# Side-chain swaps in a minibinder for a bacterial ribonuclease

The target, a bacterial ribonuclease: MLAIEDKTRRAGFNLVIGVDEAGRGPLAGPVVAAAVALRRADFSVPVRDSKKLSHAQREEAFHEIYKRSYVGVGIISENVIDQNNILQATFFAMHNAVVNLIAWLSPVMTSQKNFAKTVCLLIDGNCFRSDLPYHYKTIIKGDERVLSIMCASVVAKVVRDRILNIYHRVYPGYGFNRHKGYATEGHKEAIRRLGPSLIQRRSFQCQL

The starting binder, 77 residues long: MAKLTKELFLAKFKAYLMALYGKPEEEIDEEAEELAEKFFKRPGLSFSEKFEEAYPEADELIEKLVNDPEVKKKFKR

Modelled complex:
């Protein structure tokens, strides 16, 4: 699980950042990305495959990740998704997650000459576009292969799920606490009954 | 149809705080509400029952406010 991170560090990168997103598919709500740079890898709980963890397991892993890592999060709203597209919005979220992580680092680290040259991003998937000054690699199925990306997957999922739970309290008739904005029958039925919510992605097609 | 109100603003503010600072809702609720009340009173910010004209700018405003030095001072990771 650390082989790619260790190889990257041996290539001269002192800060290796795993990046992943959650929420590209839903009809409603934001896309969320997380960036994770491991300080320690001695997790006492599983972080693998965030989609298969129970809610309680993800919350426990979330706590341990923040405790053992530098973490950044980027949130791109449904409005920005509609103004662009989901692919570009995902890249904006990843960009913001990395910027957020760097902003939590000490000024001693970030003010060093050539700091940017010591940073490498490990991006889940097959494409990434950014004007950040850091080296990056895309890692296909990185959330199954790279521990820092697995951690990013957990963080992104937990954050997005919490956001949709808050939206459920604001818009209780849609069922956001259950389907998290995905195109389930429960969500489609609510849209038919109530019309689109204020957080629905207007640019997304929905077969009602 | 729901409009962007003080209540929706507060919900988004809490969501962004939880995300950016890695906190569960119960650790931020009281302080987030106190900070939001201060923002509701700040000159140059406007919140009403008819907030729909400012809705496209609400997320940008919230992002600016969660990164405000006073907010960063109160919440640590």
């Amino acid at each position: 699980m650390l082989a790619i991170e260790d190889k990257t560090r041996r290539a001269g990168f002192n800060l290796v950042i795993g990046v992943d997103e959650a929420g590209r598919g839903p009809l409603a709500g934001p896309v969320v990305a997380a960036a994770v740079a491991l300080r320690r890898a001695d997790f006492s709980v599983p972080v693998r495959d965030s989609k298969k963890l129970s809610h309680a397991q993800r919350e426990e892993a979330f706590h341990e990740i923040y405790k053992r890592s530098y973490v950044g999060v980027g949130i791109i709203s449904e409005n920005v998704i509609d103004q662009n597209n989901i692919l570009q919005a995902t890249f904006f979220a990843m960009h913001n997650a990395v910027v957020n992580l760097i902003a939590w680092l000490s000024p001693v680290m970030t003010s060093q000459k050539n700091f940017a040259k010591t940073v490498c991003l490990l991006i889940d998937g097959n494409c990434f576009r950014s004007d950040l000054p850091y080296h990056y690699k895309t890692i296909i199925k990185g959330d199954e292969r790279v521990l820092s990306i697995m951690c990013a997957s957990v963080v992104a999922k937990v954050v997005r799920d919490r956001i949709l739970n808050i939206y459920h309290r604001v818009y209780p008739g849609y069922g956001f606490n259950r389907h998290k904005g995905y195109a389930t029958e429960g969500h489609k039925e609510a849209i038919r009954r109530l019309g689109p919510s204020l957080i629905q992605r207007r640019s997304f097609q929905c077969q009602l | 149809m729901a409009k962007l109100t003080k209540e929706l603003f507060l919900a988004k503010f809490k969501a962004y705080l939880m995300a950016l600072y890695g906190k569960p809702e119960e650790e931020i609720d009281e302080e987030a509400e106190e900070l939001a009340e201060k923002f509701f009173k700040r000159p140059g910010l406007s919140f009403s029952e008819k907030f729909e004209e400012a809705y496209p700018e609400a997320d940008e405003l919230i992002e600016k406010l969660v990164n405000d030095p006073e907010v960063k001072k109160k919440f640590k990771r």

The site is a largely helical surface of the target, with nonpolar residues such as Ile75, Trp104 and Ile166 and charged ones such as Glu78 and Arg169. All structures and binding outcomes here are computed, not measured.

## 1. Tyr55Val and Glu63Asp

Binder Tyr55 hydrogen-bonds to target Glu78 and rests against Asn79; binder Glu63 grazes Ile75 and Asn96. Are Tyr55Val and Glu63Asp harmful or helpful?

Harmful, the prediction says. Val55 only brushes Asn79, and Asp63 only Asn100. Valine's short reach and lack of a hydrogen-bonding group may be the cost.

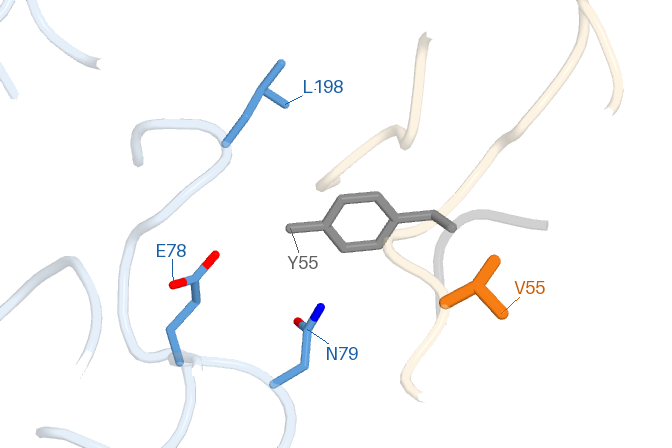
Tyr55Val beside target Glu78, Asn79 and Leu198, with the old side chain gray, the new one orange and target residues blue. Dashes in these pictures mark polar contacts in a single prediction; the text goes by what most predictions agree on, which may be fewer bonds.

## 2. Lys12Tyr and Arg77Phe

Binder Lys12 forms a salt bridge with target Glu78 and hydrogen-bonds to Tyr167; binder Arg77 lies against Trp104. Which binds more strongly, this candidate or the starting design?

The starting design, by a wide predicted margin. The candidate cannot be placed reliably, so its contacts are unknown. Losing the charge that pairs with Glu78 is a plausible cause.

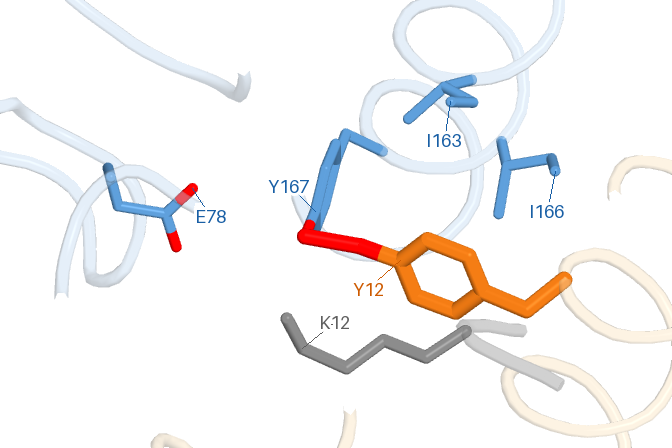
Lys12Tyr with target Glu78, Ile163, Ile166 and Tyr167.

## 3. Lys3His and Leu8Ala

Binder Lys3 skims target Leu198, and binder Leu8 skims Tyr167 and Tyr171. Is there any binding benefit from these swaps?

None; they are a predicted liability. His3 still skims Leu198, Ala8 just reaches Val170, and Lys12 loses its salt bridge. Leucine's bulk may help seat the first helix.

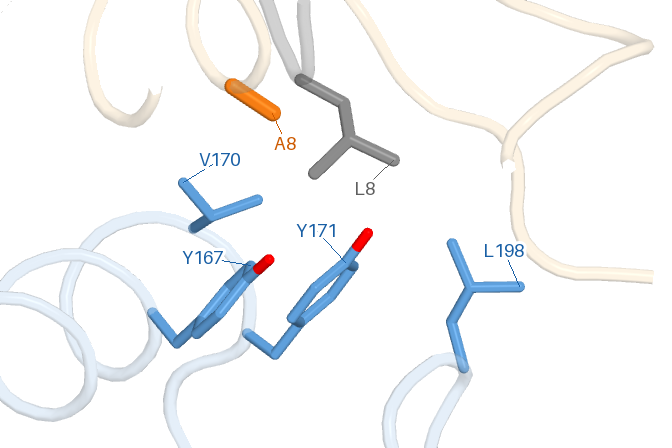
Leu8Ala with target Tyr167, Val170, Tyr171 and Leu198.

## 4. Leu20Ala and Tyr21His

Binder Leu20 lightly touches target Val73, Asn100 and Trp104, while binder Tyr21 leans on Trp104. Would I regret ordering this pair?

Probably, as predicted binding worsens. His21 keeps the Trp104 contact and Ala20 grazes that ring, but binder Met18 leaves Ile166. The smaller side chains likely cover less nonpolar surface.

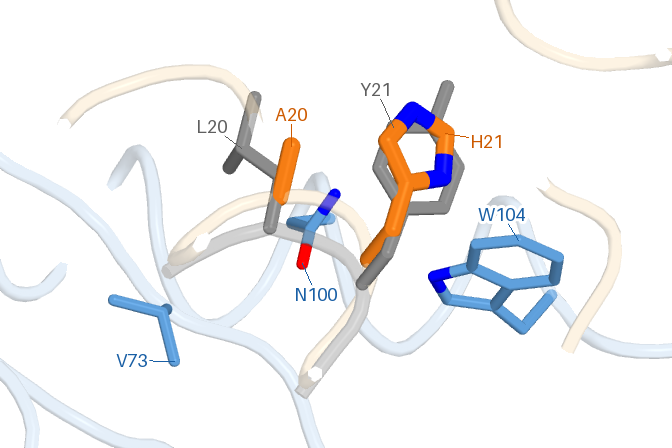
Tyr21His and Leu20Ala with target Val73, Asn100 and Trp104.

## 5. Gly22His and Pro56Lys

Binder Gly22, in a loop, scarcely meets target Phe62 and Tyr66; Pro56, in the third helix, has no lasting contact. Is this candidate a stronger binder than the starting design?

Yes, it is predicted stronger and becomes the best design so far. His22 settles against both aromatic rings, and Lys56 against Gln83. A ring where glycine had no side chain plausibly adds packing, though either swap could be responsible.

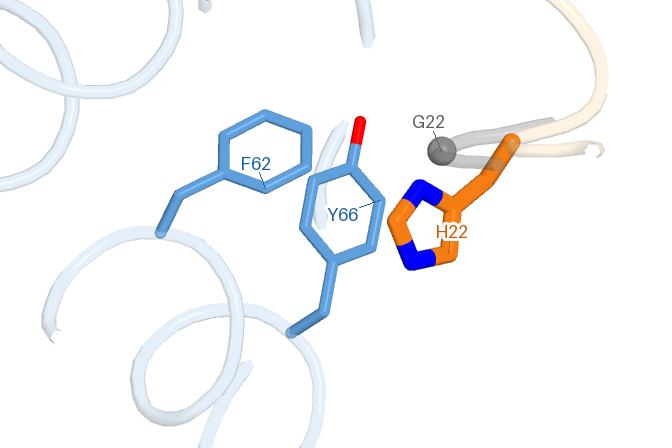
Gly22His with target Phe62 and Tyr66.

## 6. Asp29Glu and Phe51Thr

Binder Asp29 makes no steady contact, while binder Phe51 sits against target Leu198. Do Asp29Glu and Phe51Thr hurt or help?

They are predicted to help, and both carry forward. Neither new residue holds the target, so their own contacts do not explain it. Elsewhere, binder Leu8 gains Val170 and Ala15 gains Ile166, suggesting a better-seated first helix, although Lys14 now lies near the target's like-charged Arg169.

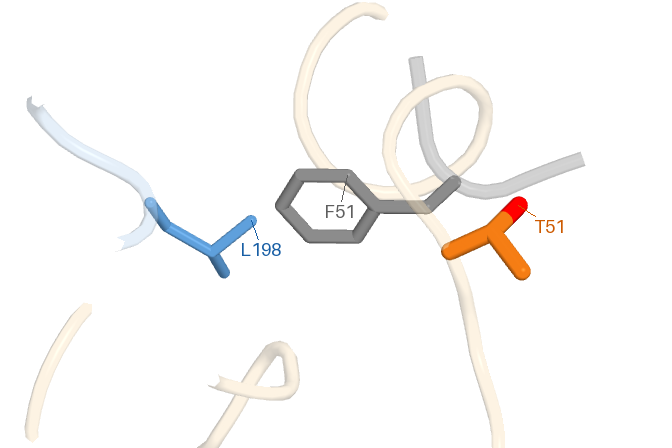
Phe51Thr with target Leu198.

## 7. Glu7Lys and Ala32Val

Binder Glu7 brushes target Val170; binder Ala32 has no consistent partner. How does this candidate rank against the best design so far?

They look equivalent in the prediction, so neither swap is kept. Lys7 also brushes Val170, and Val32 finds no partner. Both positions seem peripheral.

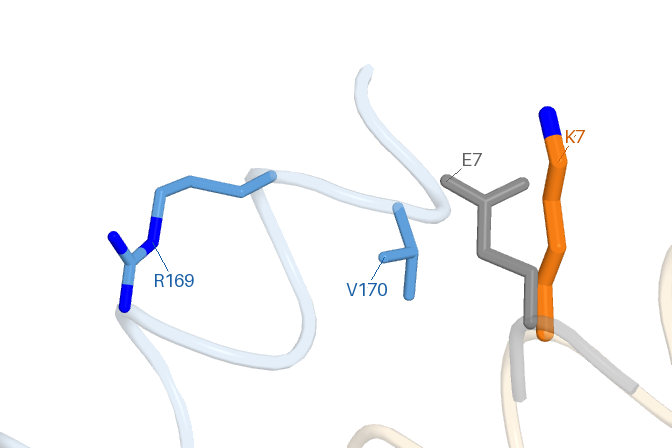
Glu7Lys with target Arg169 and Val170.

## 8. Ala19Tyr and Tyr55Lys

Binder Ala19 lightly touches target Tyr66, Val73, Ile75 and Val159. Binder Tyr55 hydrogen-bonds to Glu78 and lies along Asn79 and Leu198. Does binding gain anything from these swaps?

No predicted benefit, no harm, and neither is kept. Tyr19 meets Val159, Arg162 and Ile163, while Lys55, long enough to reach where valine could not, contacts Asn79 and hydrogen-bonds to Leu198's backbone. Losses elsewhere, at target Val170, Ile166 and Trp104, may cancel these gains.

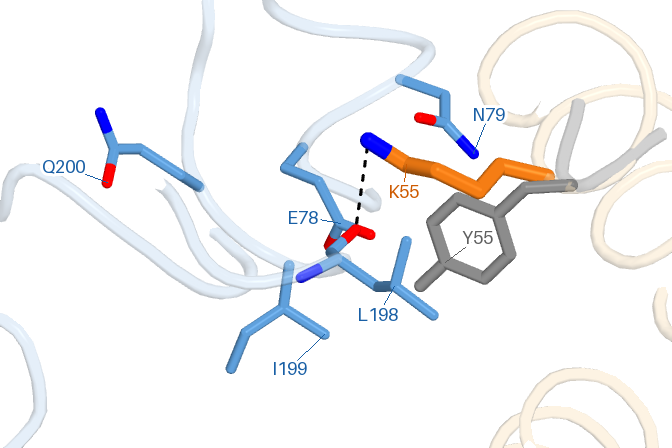
Tyr55Lys with target Glu78, Asn79 and Leu198.

## 9. Lys12Asn and Phe75Val

Binder Lys12 pairs with target Glu78 and lies against Tyr167; binder Phe75, in the fourth helix, has no stable target contact. Would ordering this candidate be cause for regret?

Very likely, since predicted binding falls sharply. Asn12 hydrogen-bonds to Tyr167 but, being neutral, cannot replace the salt bridge. Val75 stays off the target, though its smaller size could also disturb the binder's fold.

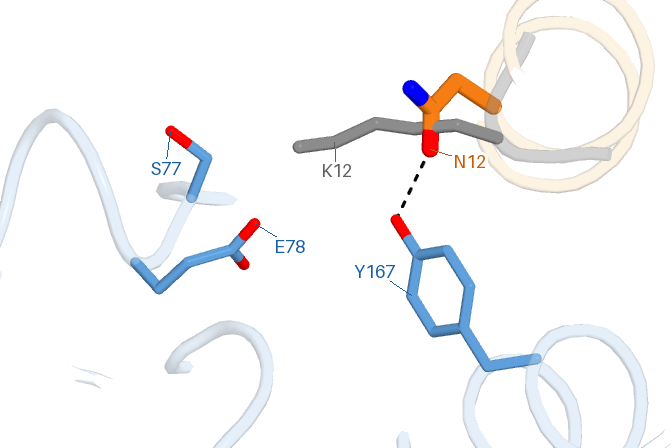
Lys12Asn with target Ser77, Glu78 and Tyr167.

## 10. Ala2Asn and Lys76Val

Near the binder's ends, Ala2 contacts target Tyr171 and Ser197, and Lys76 contacts Trp104. Does this candidate outbind the best design so far?

No, it is predicted equivalent and is set aside. Asn2 meets Ser197 and Leu198, while Val76 only grazes Trp104. These terminal loop contacts appear adaptable.

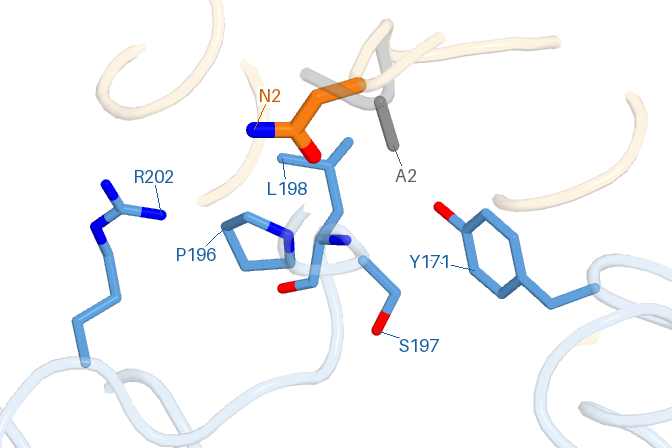
Ala2Asn with target Tyr171, Ser197 and Leu198.

## 11. Lys12Tyr and Asp59Tyr

Binder Lys12 bridges to target Glu78, and binder Asp59 hydrogen-bonds to Ser77 and Asn79. Are tyrosines here harmful or helpful?

Very harmful, by prediction. The binder shifts: Tyr12 hydrogen-bonds to Ile75's backbone, Tyr59 moves against Asn96, and binder Ala15 and Met18 leave Ile166. The original polar links probably fix the binder's position in a way these bulky rings cannot.

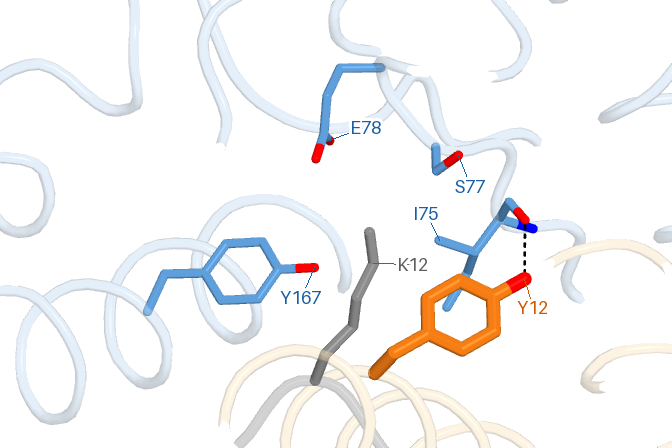
Lys12Tyr with target Ile75, Ser77, Glu78 and Tyr167.

## 12. Met1Lys and Glu52Gln

Binder Met1 skims target Pro196; binder Glu52 forms a salt bridge with Arg202. Which is stronger, this candidate or the best design so far?

Neither; they are predicted to bind alike, and the swaps are dropped. Lys1 has no steady contact, but Gln52 hydrogen-bonds to Arg202. A neutral polar partner seems enough for this arginine.

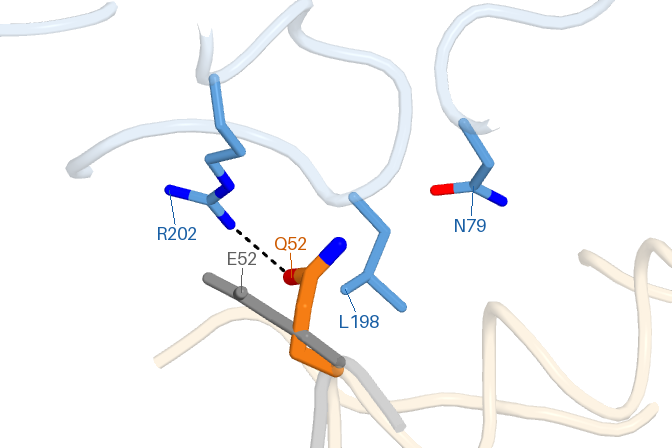
Glu52Gln with target Asn79, Leu198 and Arg202.

## 13. Glu25Gln and Asp59Pro

Binder Glu25 pairs with target Arg169, while binder Asp59 hydrogen-bonds to Ser77 and Asn79. Is there a binding advantage in these swaps?

None; they are a large predicted liability. Gln25 hardly reaches Arg169, and Pro59 touches Asn79 without hydrogen bonding. Either lost link could matter, and proline may also strain the third helix.

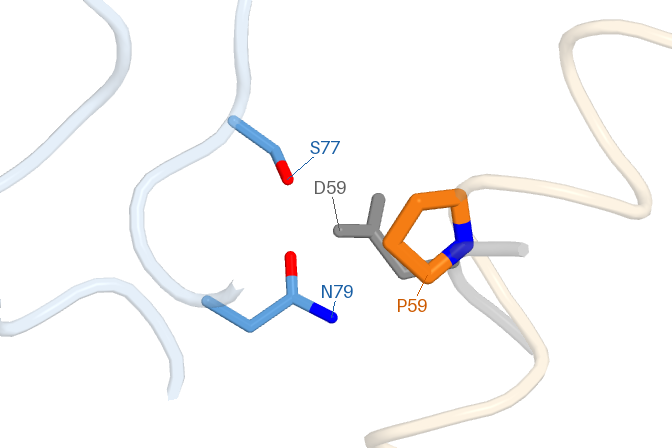
Asp59Pro with target Ser77 and Asn79.

## 14. Lys14Leu and Glu63Tyr

Binder Lys14 sits close to target Arg169, positive beside positive; binder Glu63 grazes Ile75 and Asn96. Is this an order I would regret?

No, predicted binding improves, making this the best design so far. Leu14 brushes Ile166 and Arg169, and Tyr63 brushes Asn96. Elsewhere, binder Glu29 gains a salt bridge to Arg169, Glu25 meets Ile166, and Met18 meets Arg162. Relieving charge repulsion is a likely reason, though neither swap is tested alone.

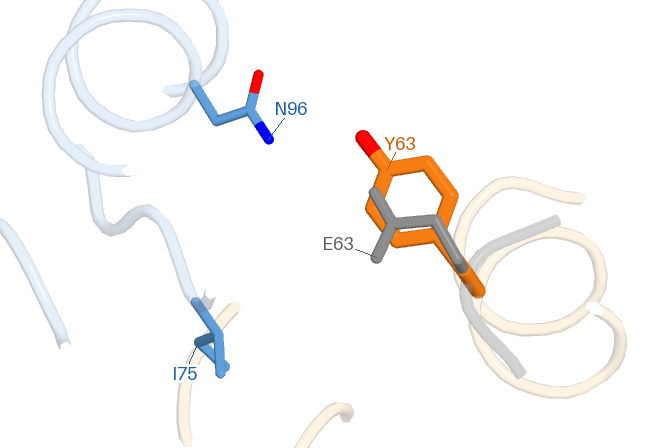
Glu63Tyr with target Ile75 and Asn96.

## 15. Glu7Gln and Glu29Pro

Binder Glu7 lightly touches target Val170, and Glu29, in the binder's second helix, pairs with Arg169. Is this candidate stronger than the best design so far?

No, it is predicted far weaker. Gln7 behaves as before, but Pro29 loses the salt bridge and Glu25 slips off Ile166. Since position 7 tolerated lysine, suspicion falls on proline, which removes a charge and may kink the helix.

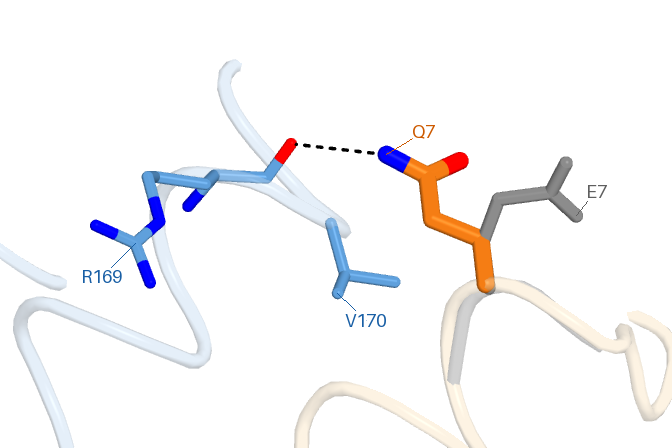
Glu7Gln with target Arg169 and Val170.

## 16. Leu8Phe and Glu52Phe

Binder Leu8 nestles among target Tyr167, Val170, Tyr171 and Leu198; binder Glu52 pairs with Arg202. Do phenylalanines here harm or help?

They harm, according to the prediction. Phe8 trades Val170 for Ile199, Phe52 leaves Arg202 for Leu198, and the Glu29 salt bridge disappears. The ring may crowd leucine's niche, or the lost polar links may be to blame.

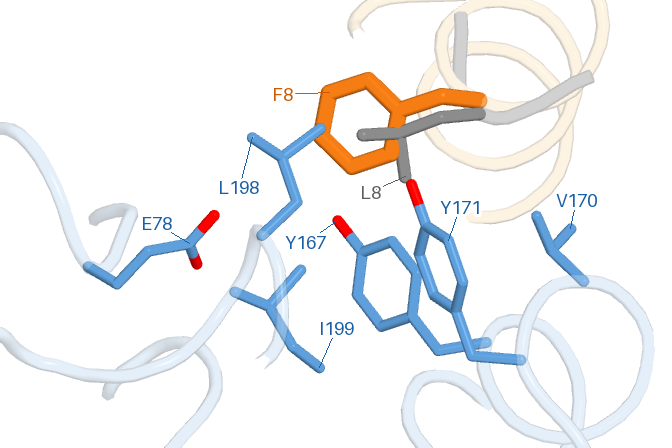
Leu8Phe with target Tyr167, Val170, Tyr171, Leu198 and Ile199.

## 17. Leu8Ile and Leu20Ser

Binder Leu8 fills the niche between target Tyr167, Val170, Tyr171 and Leu198, while binder Leu20 rests on Ile75. Which binds more strongly, this candidate or the best design so far?

The best design so far, by a large predicted margin. Ile8 keeps only Tyr171 and Leu198, Ser20 loses contact, and binder Tyr55 lets go of Glu78. Isoleucine's different branching and serine's small, polar side chain probably both fit these nonpolar patches poorly.

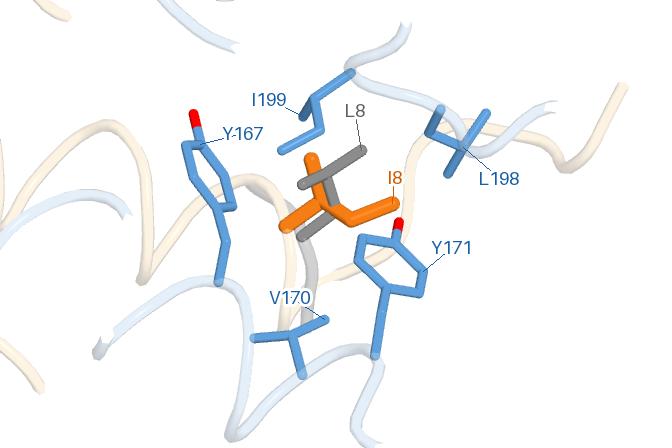
Leu8Ile with target Tyr167, Val170, Tyr171 and Leu198.

## What this target wants

The overall best is candidate 14, carrying Lys14Leu, Gly22His, Asp29Glu, Phe51Thr, Pro56Lys and Glu63Tyr. It is predicted to bind far better than the starting design, with a confidently modelled interface.

Its sequence: MAKLTKELFLAKFLAYLMALYHKPEEEIEEEAEELAEKFFKRPGLSFSEKTEEAYKEADELIYKLVNDPEVKKKFKR

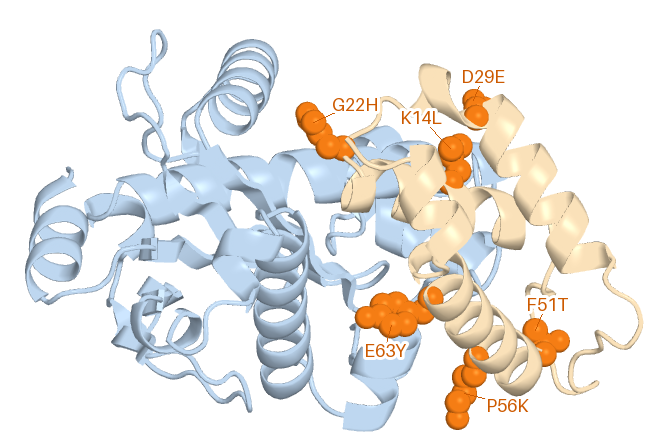
The final complex, with the target pale blue, the binder pale orange and side chains that differ from the start as orange spheres.

Because swaps come in pairs, single-position lessons are inferences. The predictions favor a nonpolar face on the binder's first helix: Leu8 in the Tyr167 and Tyr171 niche, Ala15 against Ile163 and Ile166, and Tyr16 and Leu20 against Ile75. Beyond it, they favor rings, with Tyr21 at target Trp104 and His22 at Phe62 and Tyr66.

They also favor matched polar partners: binder Lys12 for target Glu78, Asp59 for Ser77, and Glu25 and Glu29 for Arg169, with an uncharged residue at 14. Binder position 55 seems to need a long hydrogen-bonding side chain, and 52 a polar one facing Arg202. The binder's ends and position 7 look more forgiving.

The predictions argue against replacing Lys12 or Asp59, reshaping Leu8, shrinking Leu20, or putting proline at helical positions 29 and 59.